Researcher: The target is the calponin-homology (CH) domain of fimbrin from Schizosaccharomyces pombe: EEERREFIKHINSVLAGDPDVGSRVPINTETFEFFDQCKDGLILSKLINDSVPDTIDERVLNKQRNNKPLDNFKCIENNNVVINSAKAMGGISITNIGAGDILEGREHLILGLVWQIIRRGL

The starting design is a 65-residue minibinder: QILRDMRFIIKFIIDRSGSAEMRRIGRELLRMLDEVEEILRRGDEEAYRRAFDEIDRRLIETLFQ

Modelled complex:
Amino acid sequence: EEERREFIKHINSVLAGDPDVGSRVPINTETFEFFDQCKDGLILSKLINDSVPDTIDERVLNKQRNNKPLDNFKCIENNNVVINSAKAMGGISITNIGAGDILEGREHLILGLVWQIIRRGL
Amino acid sequence: QILRDMRFIIKFIIDRSGSAEMRRIGRELLRMLDEVEEILRRGDEEAYRRAFDEIDRRLIETLFQ
Repeated sequence: EEERREFIKHINSVLAGDPDVGSRVPINTETFEFFDQCKDGLILSKLINDSVPDTIDERVLNKQRNNKPLDNFKCIENNNVVINSAKAMGGISITNIGAGDILEGREHLILGLVWQIIRRGL
Repeated sequence: QILRDMRFIIKFIIDRSGSAEMRRIGRELLRMLDEVEEILRRGDEEAYRRAFDEIDRRLIETLFQ
């Protein structure tokens, strides 16, 4: 519980003030809402670019309009960008996770990706 | 901070894993993390890096299985 709070606070600190997702910050530290927030690929894309600047050209990402959730097709497009960019980053092992897994909110797989993104930025 | 993030992920495996085997692996990794923190306090950087890399490898393997 305390560890969850600290982990989510770390994520919130990375995302604070971001023009595309900053309105969704702070992500609730008392729940596992983080995994639901990851479904559209924007959170993960921002984490990737924080870890290794300019990895993803953010102009190619589908972004929310009028604070409405993206449809599943747009989410999959973003998540393909995330997966492909992570594969290219070096030092990241992508096995057994695809864009659909992110859309479905598969917690263990999302965490495996997030951990490697955070570690890579060190 | 990186060790705090790692601790969360290990505890996540223990608390939300679907299998007794994964929970056992998570508890072993948690013990290894406690040792890494002690190594860090001693300032033995090479020992720290080797121990960190071992936990890192096992953590990724466990999450992606």

Modeller: Every structure and outcome here is a computed prediction, with no binding measured.

Researcher: Is D56N, in the binder's third helix, deleterious to binding?

Modeller: Yes, it is predicted to be deleterious, so the starting design remains our reference, the best so far. D56 hydrogen-bonds to the target's W115 and forms a salt bridge with its R119. Asparagine is nearly the same shape and keeps the hydrogen bond, but being neutral, it cannot form the salt bridge. That lost charge pairing probably contributes to the decline.

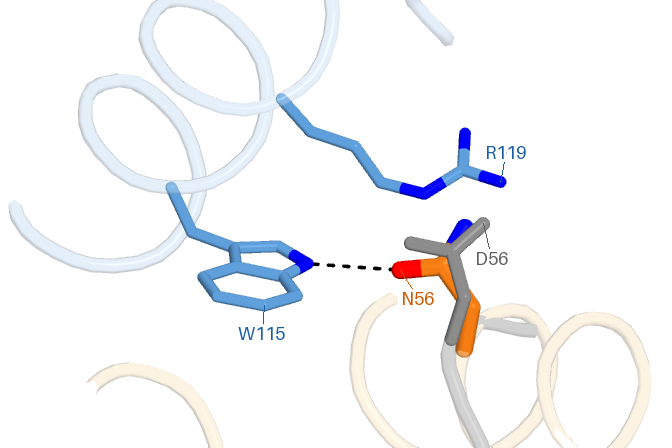
D56N beside the target's W115 and R119, with the old side chain in gray, the new one in orange and target residues in blue. In every panel, a dashed line is a polar contact in that particular model; only those that persist from model to model count as bonds in the text.

Researcher: True or false: I9Q, in the first helix, would cost the binder some of its binding.

Modeller: True, the prediction is that binding is lost, and I9 stays. Isoleucine rests against the target's L111 and W115. Glutamine reaches the same residues, but brings a polar amide to a greasy surface and finds no hydrogen-bond partner on the target, which may explain the cost. The binder's D5 also loses touch with target F7.

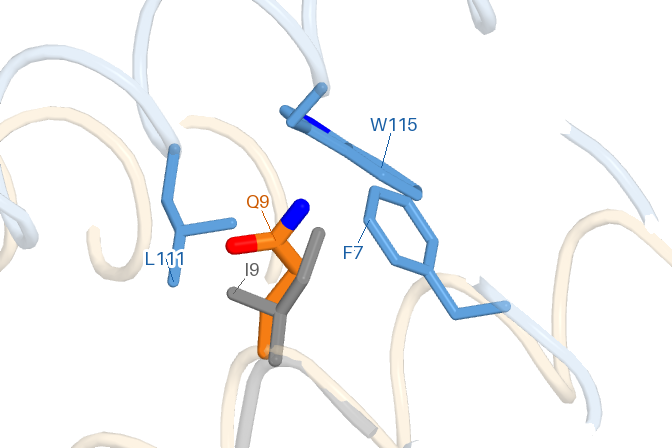
I9Q with the target's F7, L111 and W115.

Researcher: I'm tempted to drop I60V from the panel. Would that mean missing a better binder?

Modeller: No, it is expected to bind about the same, and the reference is unchanged. In the third helix, I60 lies against the target's W115 and Q116. Valine, one carbon smaller, reaches only Q116. This particular contact with the tryptophan appears to be dispensable.

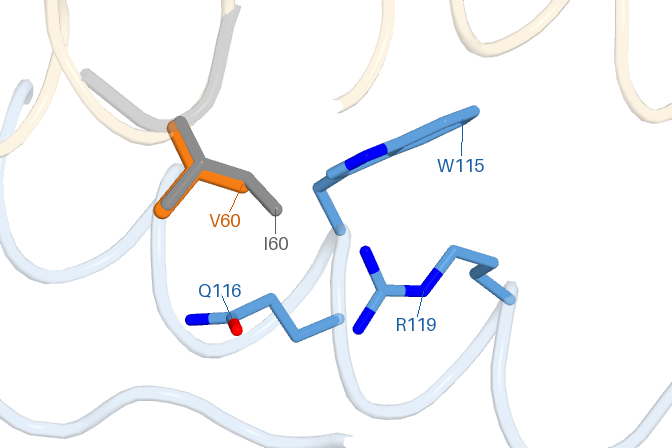
I60V near the target's W115, Q116 and R119.

Researcher: How does the neighbouring mutation, E61A, change affinity?

Modeller: It probably leaves predicted affinity unchanged, so E61 stays. Neither glutamate nor alanine makes a lasting contact with the target from this position. Alanine also suits a helix, so there is little reason for the swap to disturb the residues that do.

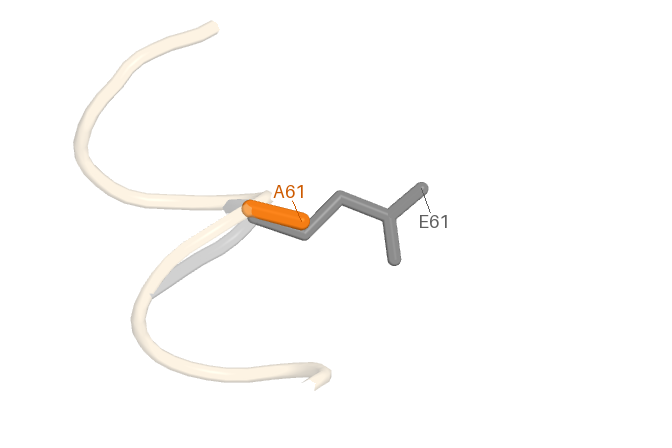
E61A, with no target residue near enough to be drawn.

Researcher: Claim: the F8K variant is a better binder than the reference. Agree or disagree?

Modeller: Disagree; it is predicted to bind far worse and is set aside. From the first helix, the F8 ring nestles among the target's E3, R4, F7, F32 and L111. Lysine touches only the acidic E3 and E6, leaving the hydrophobic residues behind. The binder's D5 also loses its hydrogen bond to target H10. A flexible, charged chain seems a poor substitute for a broad nonpolar ring here.

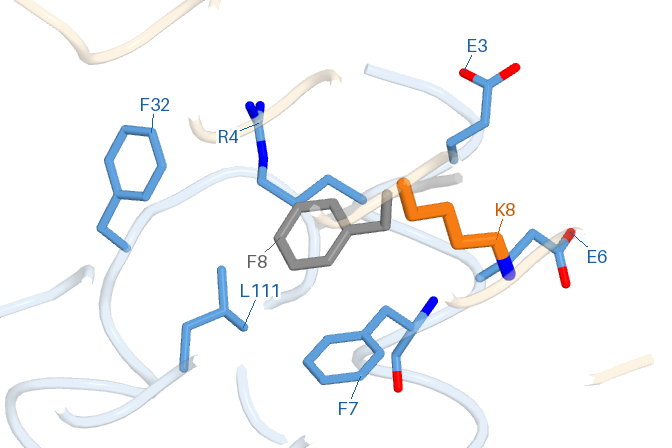
F8K among the target's E3, R4, E6, F7, F32 and L111.

Researcher: Back in the third helix, is D56H deleterious to binding?

Modeller: Yes, deleterious in the prediction, and D56 is retained. Histidine preserves the hydrogen bond to the target's W115 and leans against both W115 and R119, but gives up the salt bridge. The binder's D53 pairs with R119 instead, while its I60 and L63 lose contact with target W115 and L111, respectively. The substitute bridge apparently cannot make up for a bulkier, mostly neutral residue at 56.

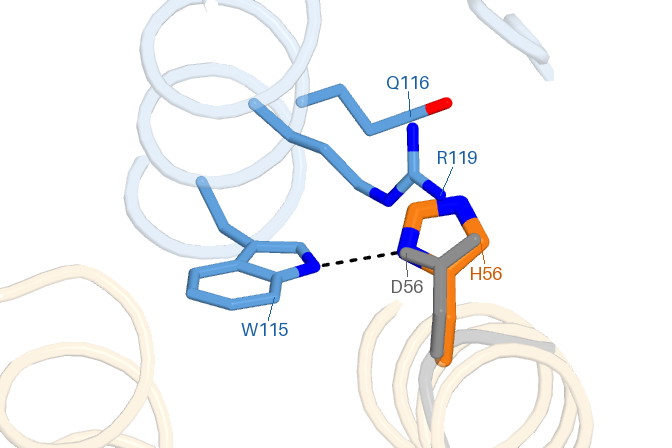
D56H beside the target's W115, Q116 and R119.

Researcher: True or false: G18P, in the loop after the first helix, would cost the binder some binding.

Modeller: False; it gains predicted binding and becomes the new reference. Neither residue at 18 has a persistent contact with the target, so the effect looks indirect. The binder's adjacent S17 now hydrogen-bonds to target H108, and its terminal Q65 makes a backbone hydrogen bond with target N96. Glycine is very flexible and proline rigid, so the mutation may hold the loop in a useful shape.

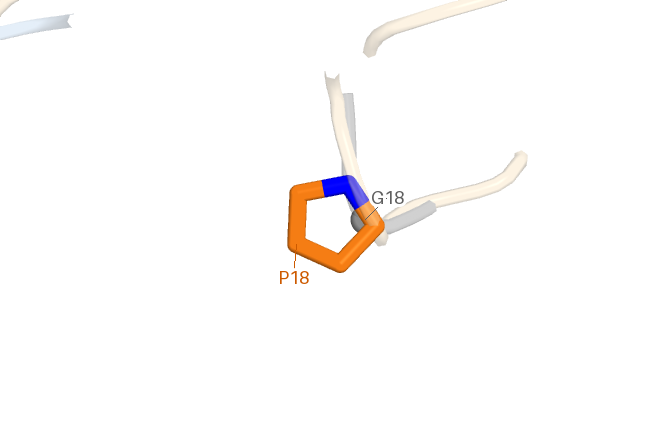
G18P, with no target residue within drawing range.

Researcher: I'm tempted to drop F8L. Would I be missing a better binder?

Modeller: No, drop it; modelled binding declines sharply from the G18P reference. Leucine touches the target's E3, E6 and F7, but no longer reaches R4, F32 or L111. The hydrogen bonds from binder D5 to target H10 and from binder S17 to target H108 also disappear. Taken with lysine, this suggests that being hydrophobic is not enough, and that the site needs the size and flat shape of the ring.

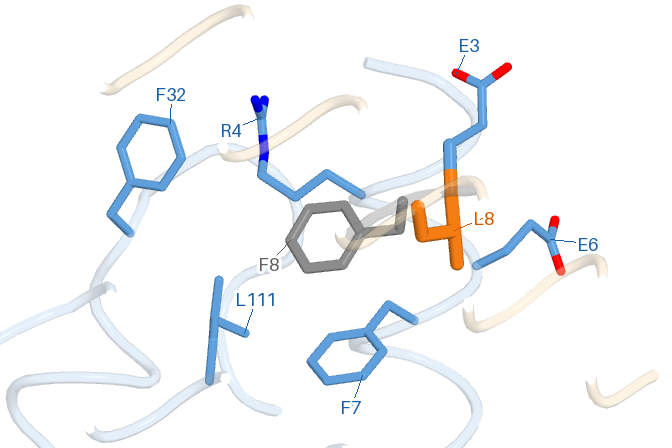
F8L surrounded by the target's E3, R4, E6, F7, F32 and L111.

Researcher: How does D56E change affinity for the target?

Modeller: It probably lowers it, going by the prediction, so aspartate stays. Glutamate keeps both the hydrogen bond to the target's W115 and the salt bridge with R119, so charge is not the whole story. Elsewhere, the binder's L59 comes away from W115, and its S17 and Q65 lose their hydrogen bonds to the target. The longer side chain may nudge the binder out of place. Across all three replacements, this position seems to need both negative charge and short reach.

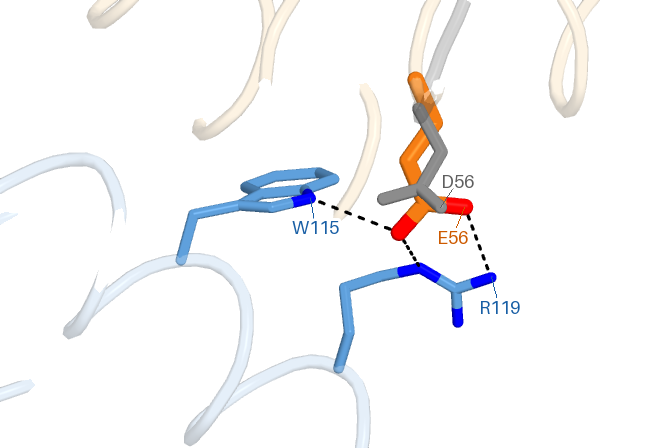
D56E next to the target's W115 and R119.

Researcher: Claim: M6A, in the first helix, makes a better binder than the reference. Agree or disagree?

Modeller: Disagree; predicted binding is about equal, and M6 is kept. Methionine touches the target's W115, and alanine still does, although the binder's I60 loses its own contact with that ring. Most of the long methionine side chain therefore seems to add little.

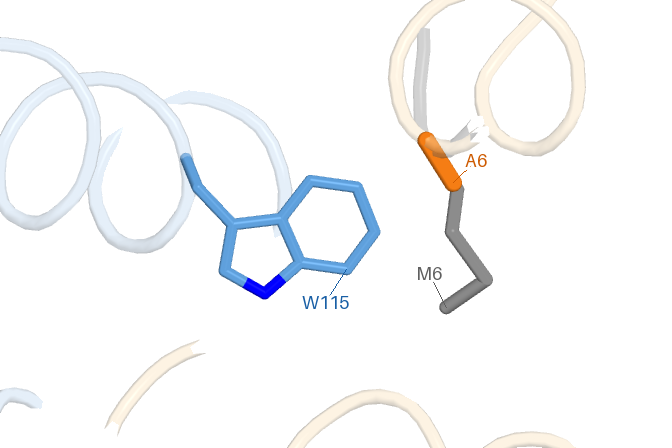
M6A against the target's W115.

Researcher: At the same position, is M6R deleterious to binding?

Modeller: Yes, it is predicted to be severely deleterious and is not carried forward. The binder no longer has a reliable placement on the target, so I cannot say what arginine touches. One possibility is that a large, positive side chain fits badly beside the target's W115 and positively charged R119. Tolerating alanine does not mean that a position tolerates everything.

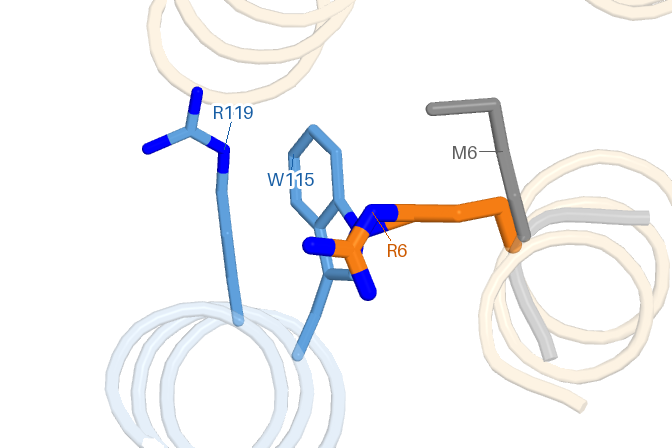
M6R near the target's W115 and R119.

Researcher: True or false: I9P would cost the binder some of its binding.

Modeller: False; it is predicted to gain binding, and the reference now carries G18P and I9P. Proline keeps isoleucine's contacts with the target's L111 and W115 and also reaches F7. The binder's D5 trades target F7 for I118, while its K11 loses a salt bridge with target E3. Unlike glutamine, proline offers a compact, nonpolar surface, which may suit this patch. But it usually strains a helix, and the contacts only partly explain the gain.

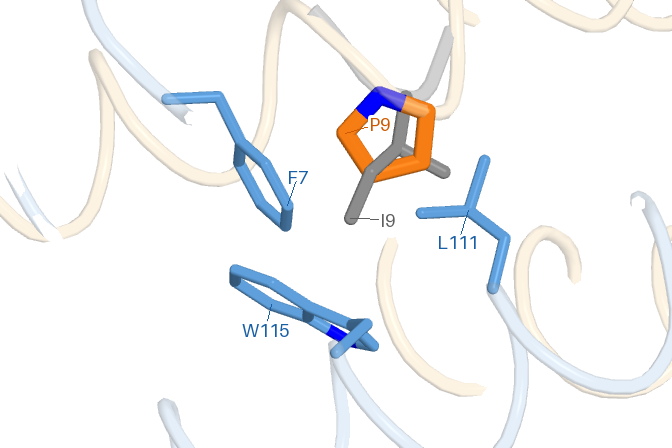
I9P with the target's F7, L111 and W115.

Researcher: On this reference, I'm tempted to drop E61A from the panel. Would that mean missing a better binder?

Modeller: No, computed binding is again about the same, and E61 remains. With both prolines in place, position 61 still makes no sustained contact as either glutamate or alanine. The target seems indifferent to this charge.

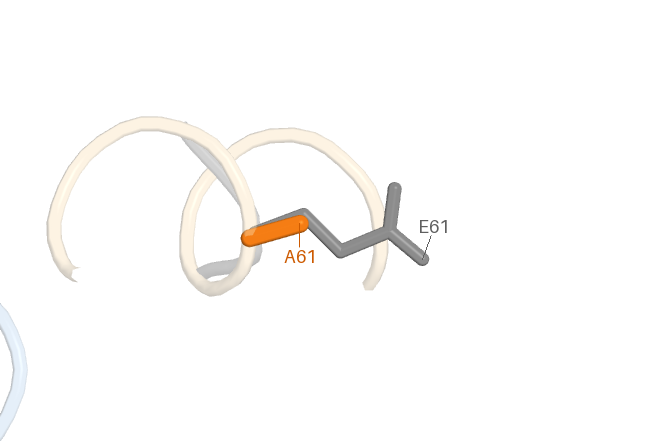
E61A in the design with both prolines, with no target residue close enough to show.

Researcher: How does L63P, near the end of the third helix, change affinity?

Modeller: It probably lowers predicted affinity a great deal, so L63 stays. Leucine sits against the target's H108, L111 and G112. With proline, the whole binder shifts, and residue 63 only grazes target S93, T95 and N96. The binder's I2 leaves target W115 and L122, and its D5 loses the hydrogen bond to H10 and ends up near the like-charged E6. Proline likely both removes a hydrophobic anchor and distorts the helix end.

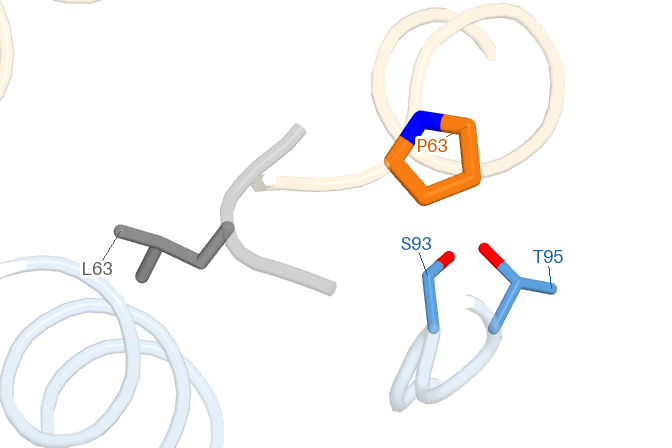
L63P near the target's S93 and T95, with the old binder laid onto the new pose.

Researcher: Claim: F12R, in the first helix, gives a better binder than the reference. Agree or disagree?

Modeller: Disagree; it is expected to bind far worse, and F12 is kept. Phenylalanine fills a largely hydrophobic site formed by the target's F32, F35, E107, H108 and L111. With arginine, the binder's position is too uncertain to assign contacts. Replacing a central ring with a charge that prefers water plausibly undermines the whole interface, even with the acidic E107 nearby.

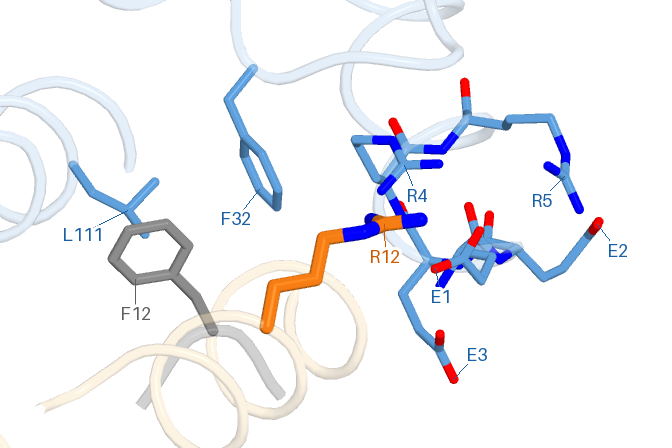
F12R laid onto the earlier design's pose, with the target's E1, E2, E3, R4, R5, F32 and L111.

Researcher: Is F64Y, at the tip of the third helix, deleterious to binding?

Modeller: Yes, the prediction makes it deleterious, so the reference stands. F64 rests on the target's I97, L109 and G112 and makes a backbone hydrogen bond with N96. Tyrosine keeps all of that and adds hydrogen bonds to target Q116 and the backbone of S93. The contacts do not explain the decline. Perhaps burying the hydroxyl costs more than those bonds repay.

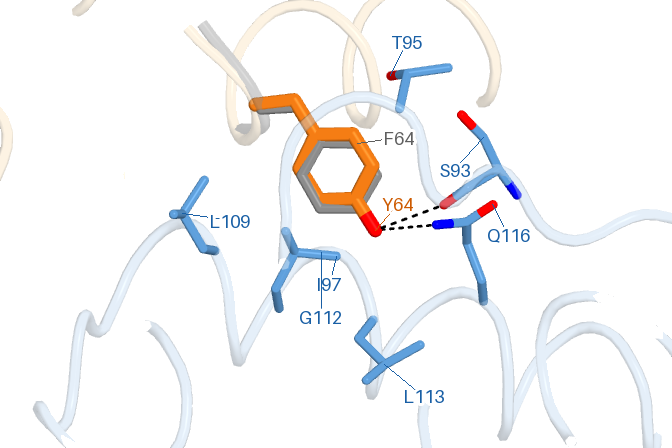
F64Y among the target's S93, T95, I97, L109, G112, L113 and Q116.

Researcher: True or false: D5Y, in the first helix, would cost the binder some of its binding.

Modeller: False; predicted binding improves, and this design becomes the reference. Aspartate hydrogen-bonds to the target's H10 and touches I118. Tyrosine still bonds to H10, and contacts L122 in place of I118. Salt bridges also form from binder R4 to target E6 and from binder K11 to target E3. The ring may suit this partly hydrophobic edge better, and removing a negative charge near the target's glutamates could help too.

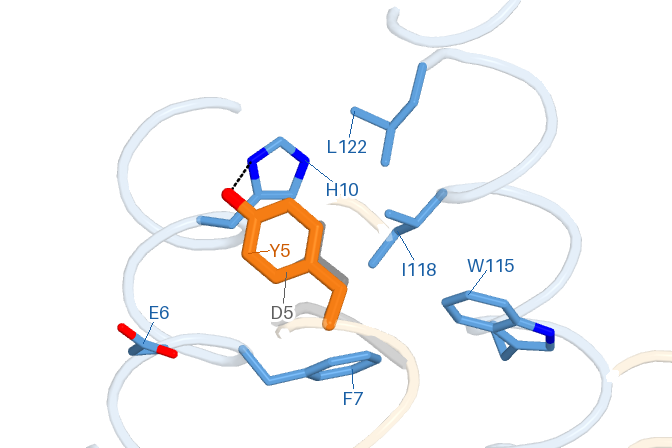
D5Y with the target's E6, F7, H10, W115, I118 and L122.

Researcher: Which design is best overall?

Modeller: The one combining G18P, I9P and D5Y, which is predicted to bind far better than the starting design, with a confidently modelled interface: QILRYMRFPIKFIIDRSPSAEMRRIGRELLRMLDEVEEILRRGDEEAYRRAFDEIDRRLIETLFQ

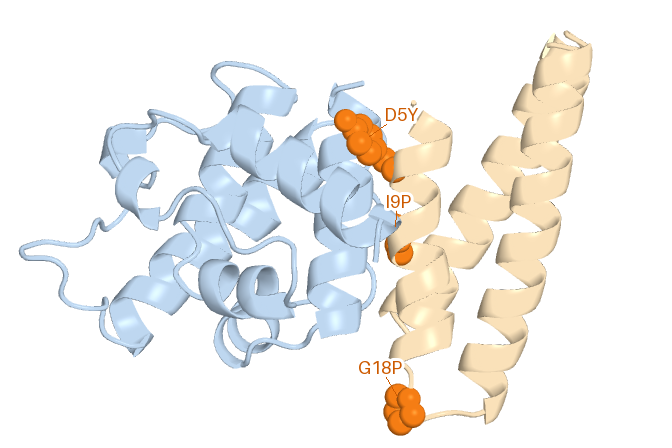
The whole final complex, with the target in pale blue, the binder in pale orange and the side chains that differ from the start as orange spheres.

Researcher: So what does this target want from a binder?

Modeller: The predictions favor a hydrophobic core supplied by the binder's first and third helices. F8 and F12 put aromatic rings around the target's F32 and L111, while L63 and F64 cover the surface around its G112. At binder position 56, they favor a short, acidic aspartate that engages both W115 and R119 of the target.

They also favor a compact, nonpolar proline at binder position 9, a tyrosine at 5 that bonds to target H10, and a proline in the loop at 18. Alanine at 6 or 61 and valine at 60 are each tolerated without a predicted gain.

The changes they disfavor in the binder are positive charge at 6, 8 or 12, leucine in place of the ring at 8, a polar amide at 9, a neutral or longer residue at 56, proline at 63 and an added hydroxyl at 64.